The target is a thioredoxin family protein from Chromatium okenii: MKNVKILGTGCRNCQTTRNLVEEVAKAKGVIIELEKVEKIEDIMRYRILATPGVVIDGVVVHSGGIPERGTVERWFE

The starting antibody Fv, numbered sequentially along each chain, is: VH: QVQLQQPGADLVRPGVSVKLSCKASGYTFSGSQMNWVKQRPGQGLEWIGMITSKIGFIRLSQKFKDKATLTVDKSSSTAYMQLSSPTSEDSAVYYCARGDKEDNLIDYWGQGTLVTVSA VL: DIVLTQSPASLTVSLGQRATISCRASKSLSFMDLSILEWYQQKPGQPPKLLIYRTSDLASGIPARFSGSGSRTDFTLTINPVEADDVATYYCQQDINNRATFGGGTKLEIK

Computed backbone of the complex, before any changes:
Amino acid sequence: MKNVKILGTGCRNCQTTRNLVEEVAKAKGVIIELEKVEKIEDIMRYRILATPGVVIDGVVVHSGGIPERGTVERWFE
Amino acid sequence: QVQLQQPGADLVRPGVSVKLSCKASGYTFSGSQMNWVKQRPGQGLEWIGMITSKIGFIRLSQKFKDKATLTVDKSSSTAYMQLSSPTSEDSAVYYCARGDKEDNLIDYWGQGTLVTVSA
Amino acid sequence: DIVLTQSPASLTVSLGQRATISCRASKSLSFMDLSILEWYQQKPGQPPKLLIYRTSDLASGIPARFSGSGSRTDFTLTINPVEADDVATYYCQQDINNRATFGGGTKLEIK
Repeated sequence: MKNVKILGTGCRNCQTTRNLVEEVAKAKGVIIELEKVEKIEDIMRYRILATPGVVIDGVVVHSGGIPERGTVERWFE
Repeated sequence: QVQLQQPGADLVRPGVSVKLSCKASGYTFSGSQMNWVKQRPGQGLEWIGMITSKIGFIRLSQKFKDKATLTVDKSSSTAYMQLSSPTSEDSAVYYCARGDKEDNLIDYWGQGTLVTVSA
Repeated sequence: DIVLTQSPASLTVSLGQRATISCRASKSLSFMDLSILEWYQQKPGQPPKLLIYRTSDLASGIPARFSGSGSRTDFTLTINPVEADDVATYYCQQDINNRATFGGGTKLEIK
């Protein structure tokens, strides 16, 4: 089971990114534990320069804009 | 208390791959990341890359993308770095260093392994 | 990669004086007007030791005579007053998007 964090202050791009990650994980049969990180001081711990951020098991795999689906698919295989 | 145990030295023949170990204790290995850092004698620190202990996710510096291979063995709480095709330029001290799970803040370092690639 | 350029390469100060070490990043390290940079101390024959994280926060056990400041691309480590135990090489480090880089180092000596 992968821990996935969506970093962002609740913006529309952040919500879209969350939905894409959930959809792809489901399509790939990967069980994830998804968490939203919305407080600025908590987001800063992940060392990104733009939101939305995506963190998988402590690694920043994406920052800034909505990731492409192909990119998201590679996070889970 | 957190400890990262590395062998003190390793003598390596040119072109023969070497695998360096870093045994962790005193914390939950799967809840952290392991960084590797190179330091040539009298030189500065170069980040090689990192690996997550839980799922083995790897991030490598571009300079080391074709030189270093990072692995973990969760059952022994040990991280490994393999150097491929070593040359004299690979002679250095290699540190492992723990990164915090949440922000990869590097807070604990091993004592380092001195790798010497014989001419 | 984000390049960190430290200056000076070496610095000699008297005991009790102030030492100032600069680190310049090739790209802004700011997020929402907050910038994140780390400082490490390395004494001869030892691994590096964390001094400062998040630009200005002291790591556990580090005396208050160490301080960090800066934003965006320009960061400073200040040691005031300098003590004999501070003879070491100092490195700045950033870790944006889990791609760490270190500065080239600044060697501090006491005259």

All structures and outcomes here are computed predictions about the interface, not measurements.

## Step 1: L:L34Y

What does L:L34Y do in CDR-L1? (L: and H: mark the light and heavy chains; target residues have no prefix.)

Result: The modelled interface holds about level, and the starting design remains the parent, the best so far. Tyrosine keeps leucine's contact with M44 and reaches I40 on the same helix. Elsewhere, a new salt bridge to R47 may be offset by lost packing.

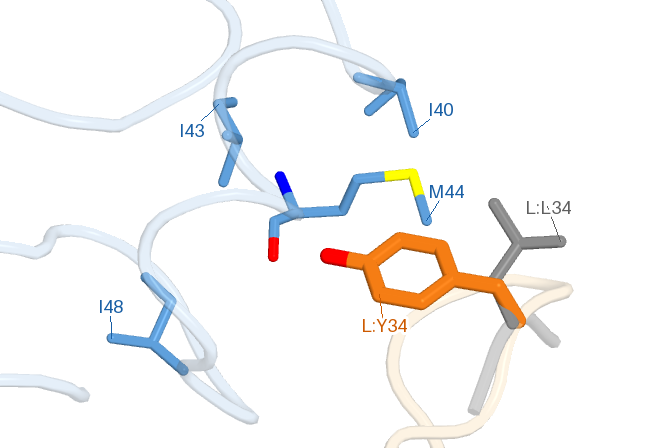
L:L34Y near I40 and M44, with the old side chain gray, the new one orange and target residues blue. The close-ups each come from a single predicted structure, whose polar contacts are dashed; only those that persist from model to model count as bonds in the text.

## Step 2: L:I36F

How does an aromatic ring fare in CDR-L1, with L:I36F?

Result: The modelled interface is essentially unchanged, so the parent stays. Phenylalanine lies against M44 and R47 as isoleucine does, and its extra bulk finds no new partner.

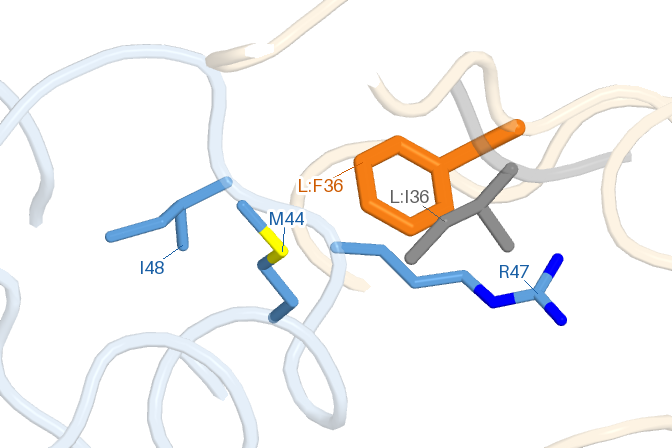
L:I36F beside M44 and R47.

## Step 3: H:K101L, L:F31N, L:R54E

What follows from combining H:K101L in CDR-H3, L:F31N in CDR-L1 and L:R54E in CDR-L2?

Result: The modelled interface deteriorates, and the changes are dropped. In the parent, H:K101 grazes G58, L:R54 sits near the like-charged R45, and L:F31 covers I43, L49, A50 and T51. Polar asparagine may suit that largely hydrophobic patch poorly, but the variant cannot be placed reliably and no change is isolated.

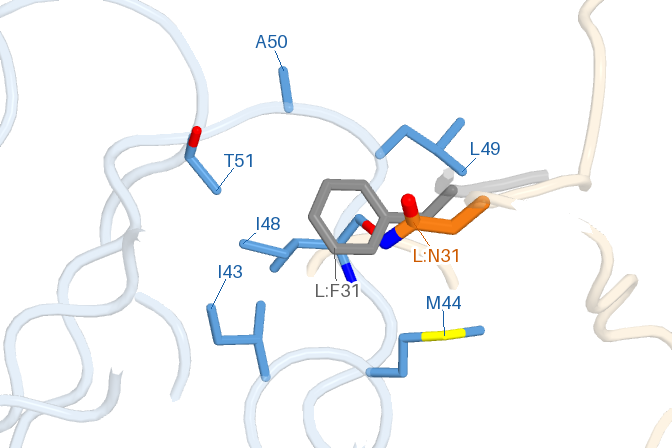
L:F31N by I43, L49, A50 and T51.

## Step 4: L:T55A

Does trimming a CDR-L2 threonine, L:T55A, matter?

Result: It makes the modelled interface deteriorate, so threonine stays. L:T55 has no consistent target contact and the variant's placement is uncertain, leaving the outcome unexplained.

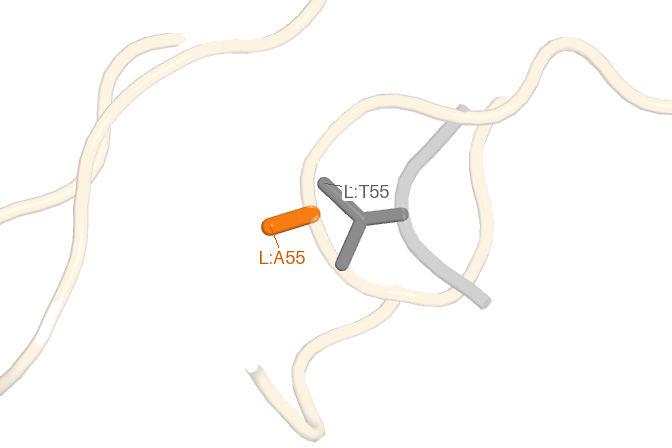
L:T55A, with no target residue close enough to draw.

## Step 5: H:T52Q, L:L29V

What about H:T52Q in CDR-H2 with L:L29V in CDR-L1?

Result: The modelled interface deteriorates, and neither is kept. The parent's H:T52 rests on V59, while L:L29 skims L49. Longer glutamine might crowd V59, though no dependable model of the complex confirms this.

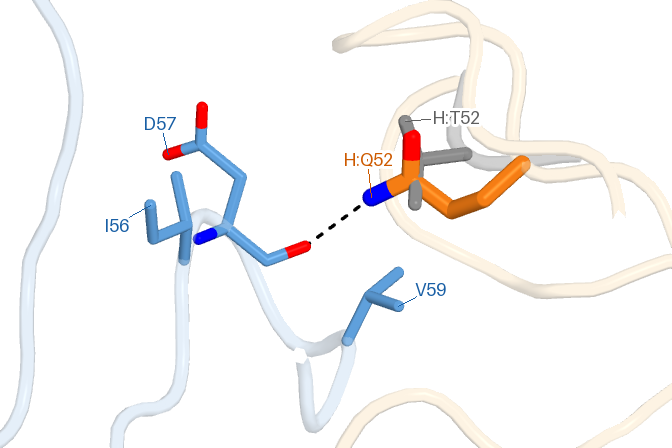
H:T52Q near I56, D57 and V59.

## Step 6: L:D95L

What happens when L:D95L removes a charge from CDR-L3?

Result: The modelled interface improves, giving a new parent. Aspartate hardly reaches R47, whereas leucine packs against it, probably suiting the hydrocarbon stretch of the arginine. H:D103 also gains a backbone hydrogen bond to R47, although L:N97 and L:N98 lose packing on V60.

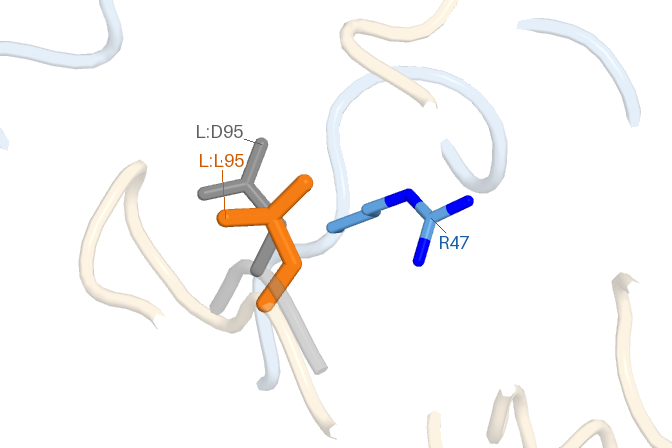
L:D95L beside R47.

## Step 7: H:T52A, H:K101L

How do H:T52A and H:K101L fare together?

Result: With this pair the modelled interface improves, and both carry forward. Alanine retains threonine's packing on V59, and leucine brushes D57, G58 and V59, where lysine makes no lasting contact. H:I55 gains V59 and H:N104 gains R47, while H:R59 loses its hydrogen bond to V60. Less polar surroundings may suit V59, but neither change can be credited alone.

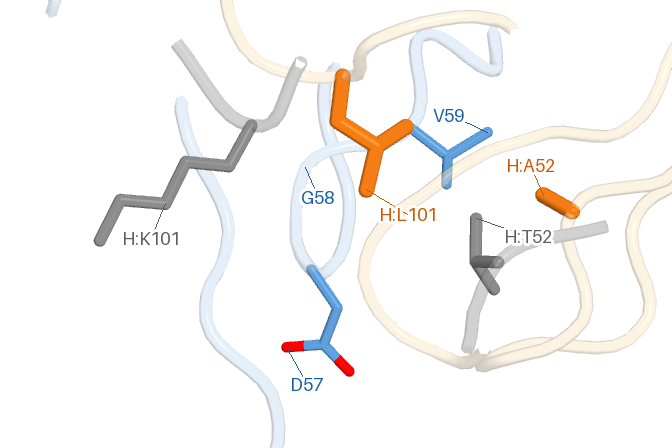
H:T52A and H:K101L around D57, G58 and V59.

## Step 8: L:F31M, L:I36F

What if CDR-L1 takes both L:F31M and L:I36F?

Result: The modelled interface improves, and the parent takes both. Methionine keeps I43 and L49, trading I40 and T51 for M44 and I48. L:F36 keeps R47 but leaves M44. Elsewhere, H:R59 hydrogen-bonds to the V61 backbone and L:R54 no longer sits close to R45, so the benefit may be partly indirect.

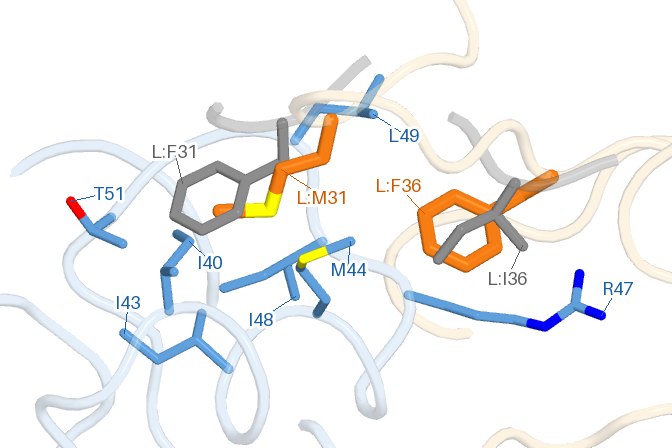
L:F31M and L:I36F among I43, M44, R47 and L49.

## Step 9: H:R59D, H:L101H

What comes of a CDR-H2 charge reversal, H:R59D, alongside H:L101H?

Result: The modelled interface deteriorates sharply, and the parent stands. Short, acidic aspartate loses arginine's hydrogen bond to the V61 backbone. Histidine grazes only G58, giving up leucine's light touch on D57 and V59. Either loss could contribute.

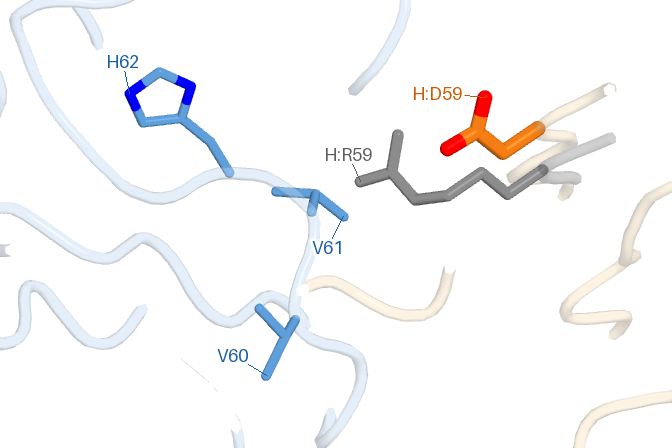
H:R59D near V60, V61 and H62.

## Step 10: H:S32A, H:D103T

Where do H:S32A in CDR-H1 and H:D103T in CDR-H3 lead?

Result: The modelled interface improves, and both are retained. Neither serine nor alanine at H:32 steadily touches the target. Threonine gives up aspartate's salt bridge to R47 but still packs there, while H:E102 gains G58 and L:F36 gains L49. Perhaps the bridge is dispensable because L:E38 already pairs with R47.

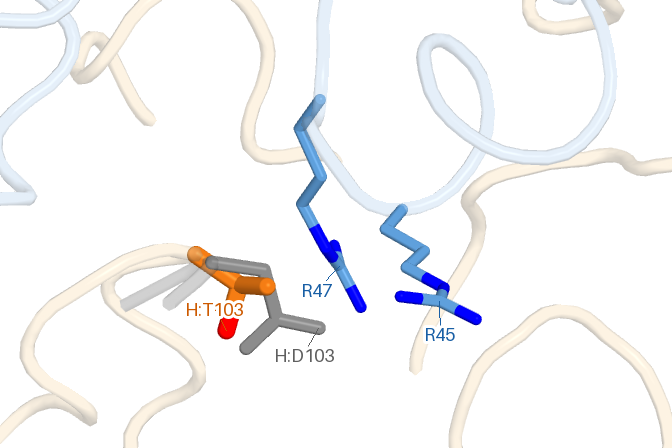
H:D103T beside R45 and R47.

## Step 11: H:T103S, L:E38Q

What is the effect of H:T103S with L:E38Q in CDR-L1?

Result: The modelled interface deteriorates greatly, so both are discarded. Serine still packs against R47, as threonine does, but neutral glutamine loses glutamate's salt bridge and scarcely meets that arginine. The lost charge pairing is the likelier cause, though it is not tested alone.

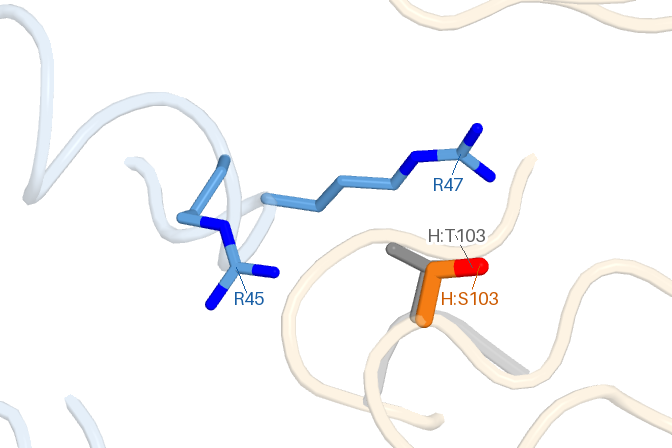
H:T103S beside R45 and R47.

## Step 12: H:K54Y, H:T103W

How does the target take to larger rings, H:K54Y in CDR-H2 and H:T103W?

Result: The modelled interface deteriorates markedly, leaving the parent in place. Tyrosine keeps lysine's contact with D57, adding a hydrogen bond to its backbone and packing on V59. Tryptophan swaps packing on R47 for a backbone hydrogen bond, and H:E102 loses G58. These contacts do not explain so large a decline; tryptophan may strain the loop.

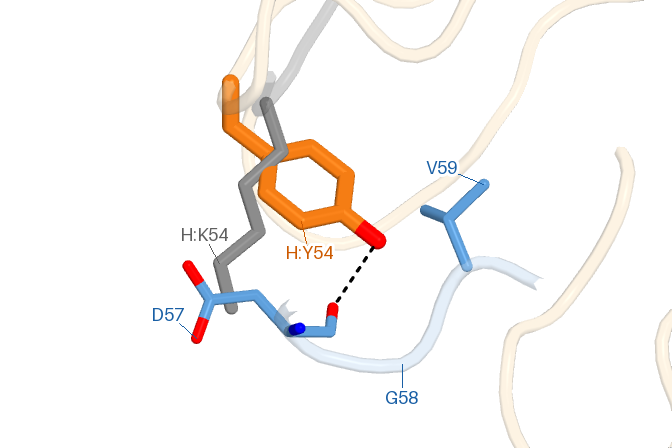
H:K54Y near D57, G58 and V59.

## Step 13: H:F57Y

What does an added hydroxyl, H:F57Y, do in CDR-H2?

Result: The modelled interface deteriorates steeply, and phenylalanine stays. Tyrosine keeps V59 and V61 but loses W75, and H:R59 loses its hydrogen bond to V61. The hydroxyl probably fits poorly against this hydrophobic surface.

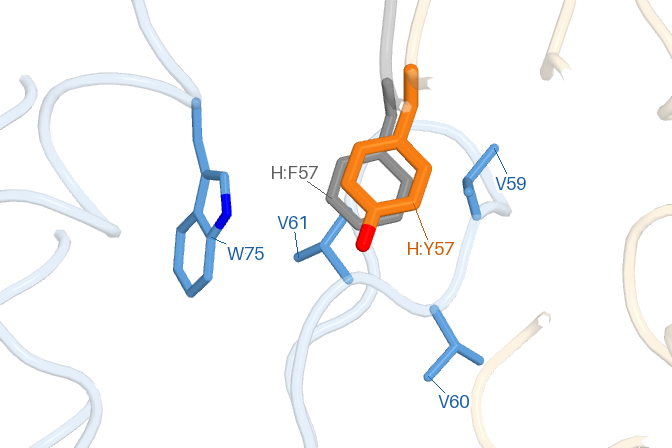
H:F57Y against V59, V61 and W75.

## Step 14: H:L101A, H:E102N

What if H:L101A and H:E102N shorten neighbouring CDR-H3 side chains?

Result: The modelled interface deteriorates, and the pair is set aside. Alanine skims G58 but not D57 or V59, and asparagine loses glutamate's packing on G58. L:L95 gains contact with R47, but H:T103 loses it and L:F36 leaves L49, suggesting a looser fit.

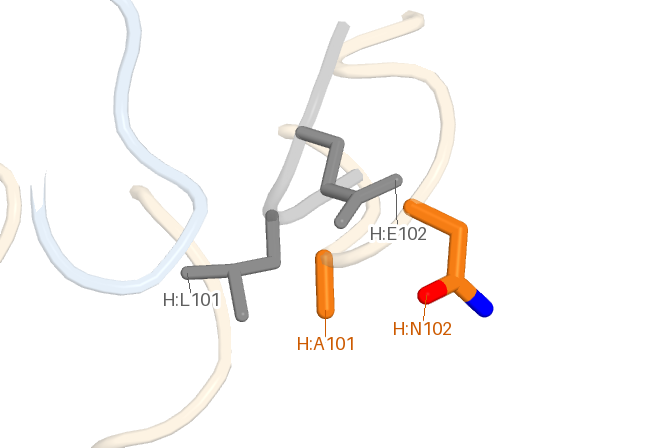
H:E102N and H:L101A, with the old binder laid onto the new pose and no target residue close enough to draw.

## Step 15: L:M31F, L:M32F, L:L34Y

How does CDR-L1 fare with L:M31F, L:M32F and L:L34Y?

Result: The modelled interface improves, and all three are kept. The restored L:F31 holds I43, M44 and L49, exchanging I48 for I40 and T51. L:F32 keeps I40 but loses M44, while L:Y34 adds I40 to M44. H:L101 and H:E102 gain backbone hydrogen bonds to R45, though H:T103 leaves R47. Together, the rings may cover the hydrophobic helix face more fully.

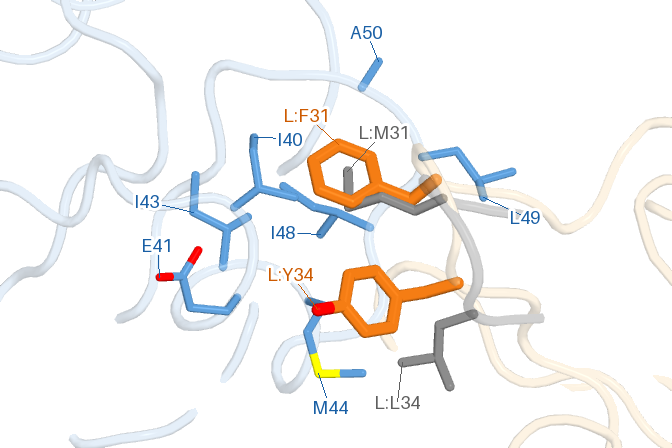
L:M31F and L:L34Y around I40, I43, M44 and L49.

## The overall best design

Step 15 gives the best design, with a modelled interface far better than the start. It carries H:S32A, H:T52A, H:K101L, H:D103T, L:M32F, L:L34Y, L:I36F and L:D95L.

Its sequence is: VH: QVQLQQPGADLVRPGVSVKLSCKASGYTFSGAQMNWVKQRPGQGLEWIGMIASKIGFIRLSQKFKDKATLTVDKSSSTAYMQLSSPTSEDSAVYYCARGDLETNLIDYWGQGTLVTVSA VL: DIVLTQSPASLTVSLGQRATISCRASKSLSFFDYSFLEWYQQKPGQPPKLLIYRTSDLASGIPARFSGSGSRTDFTLTINPVEADDVATYYCQQLINNRATFGGGTKLEIK

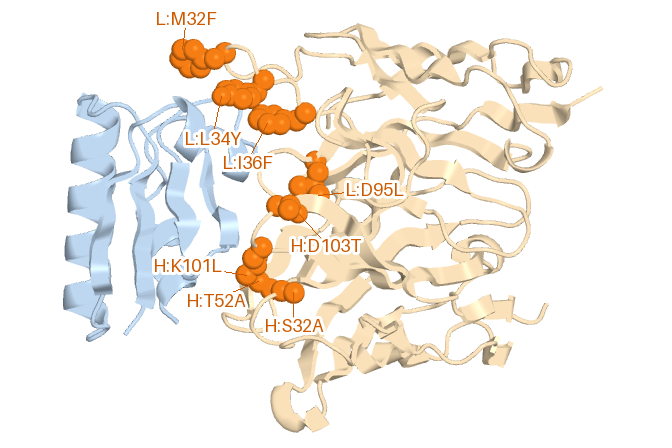
The final complex, with the target pale blue, the binder pale orange and side chains that differ from the start as orange spheres.

## What does this target want from a binder?

The predictions favor aromatic side chains at L:31, L:32 and L:34, as a group, over I40, I43, M44 and L49. Around R47 they favor an acid at L:38, hydrophobic residues at L:36 and L:95, and the backbone hydrogen bond from L:N97.

Along the V59 to V61 strand, they favor phenylalanine at H:57, a small H:52 paired with leucine at H:101, and hydrogen bonds to the target backbone from H:R59 and L:N98.

They disfavor tyrosine at H:57 and alanine at L:55. Less certainly, since these changes come only in combinations, they disfavor a neutral L:38, an acidic H:59, a polar L:31, bulk at H:52 or H:103, and shorter side chains at H:101 and H:102.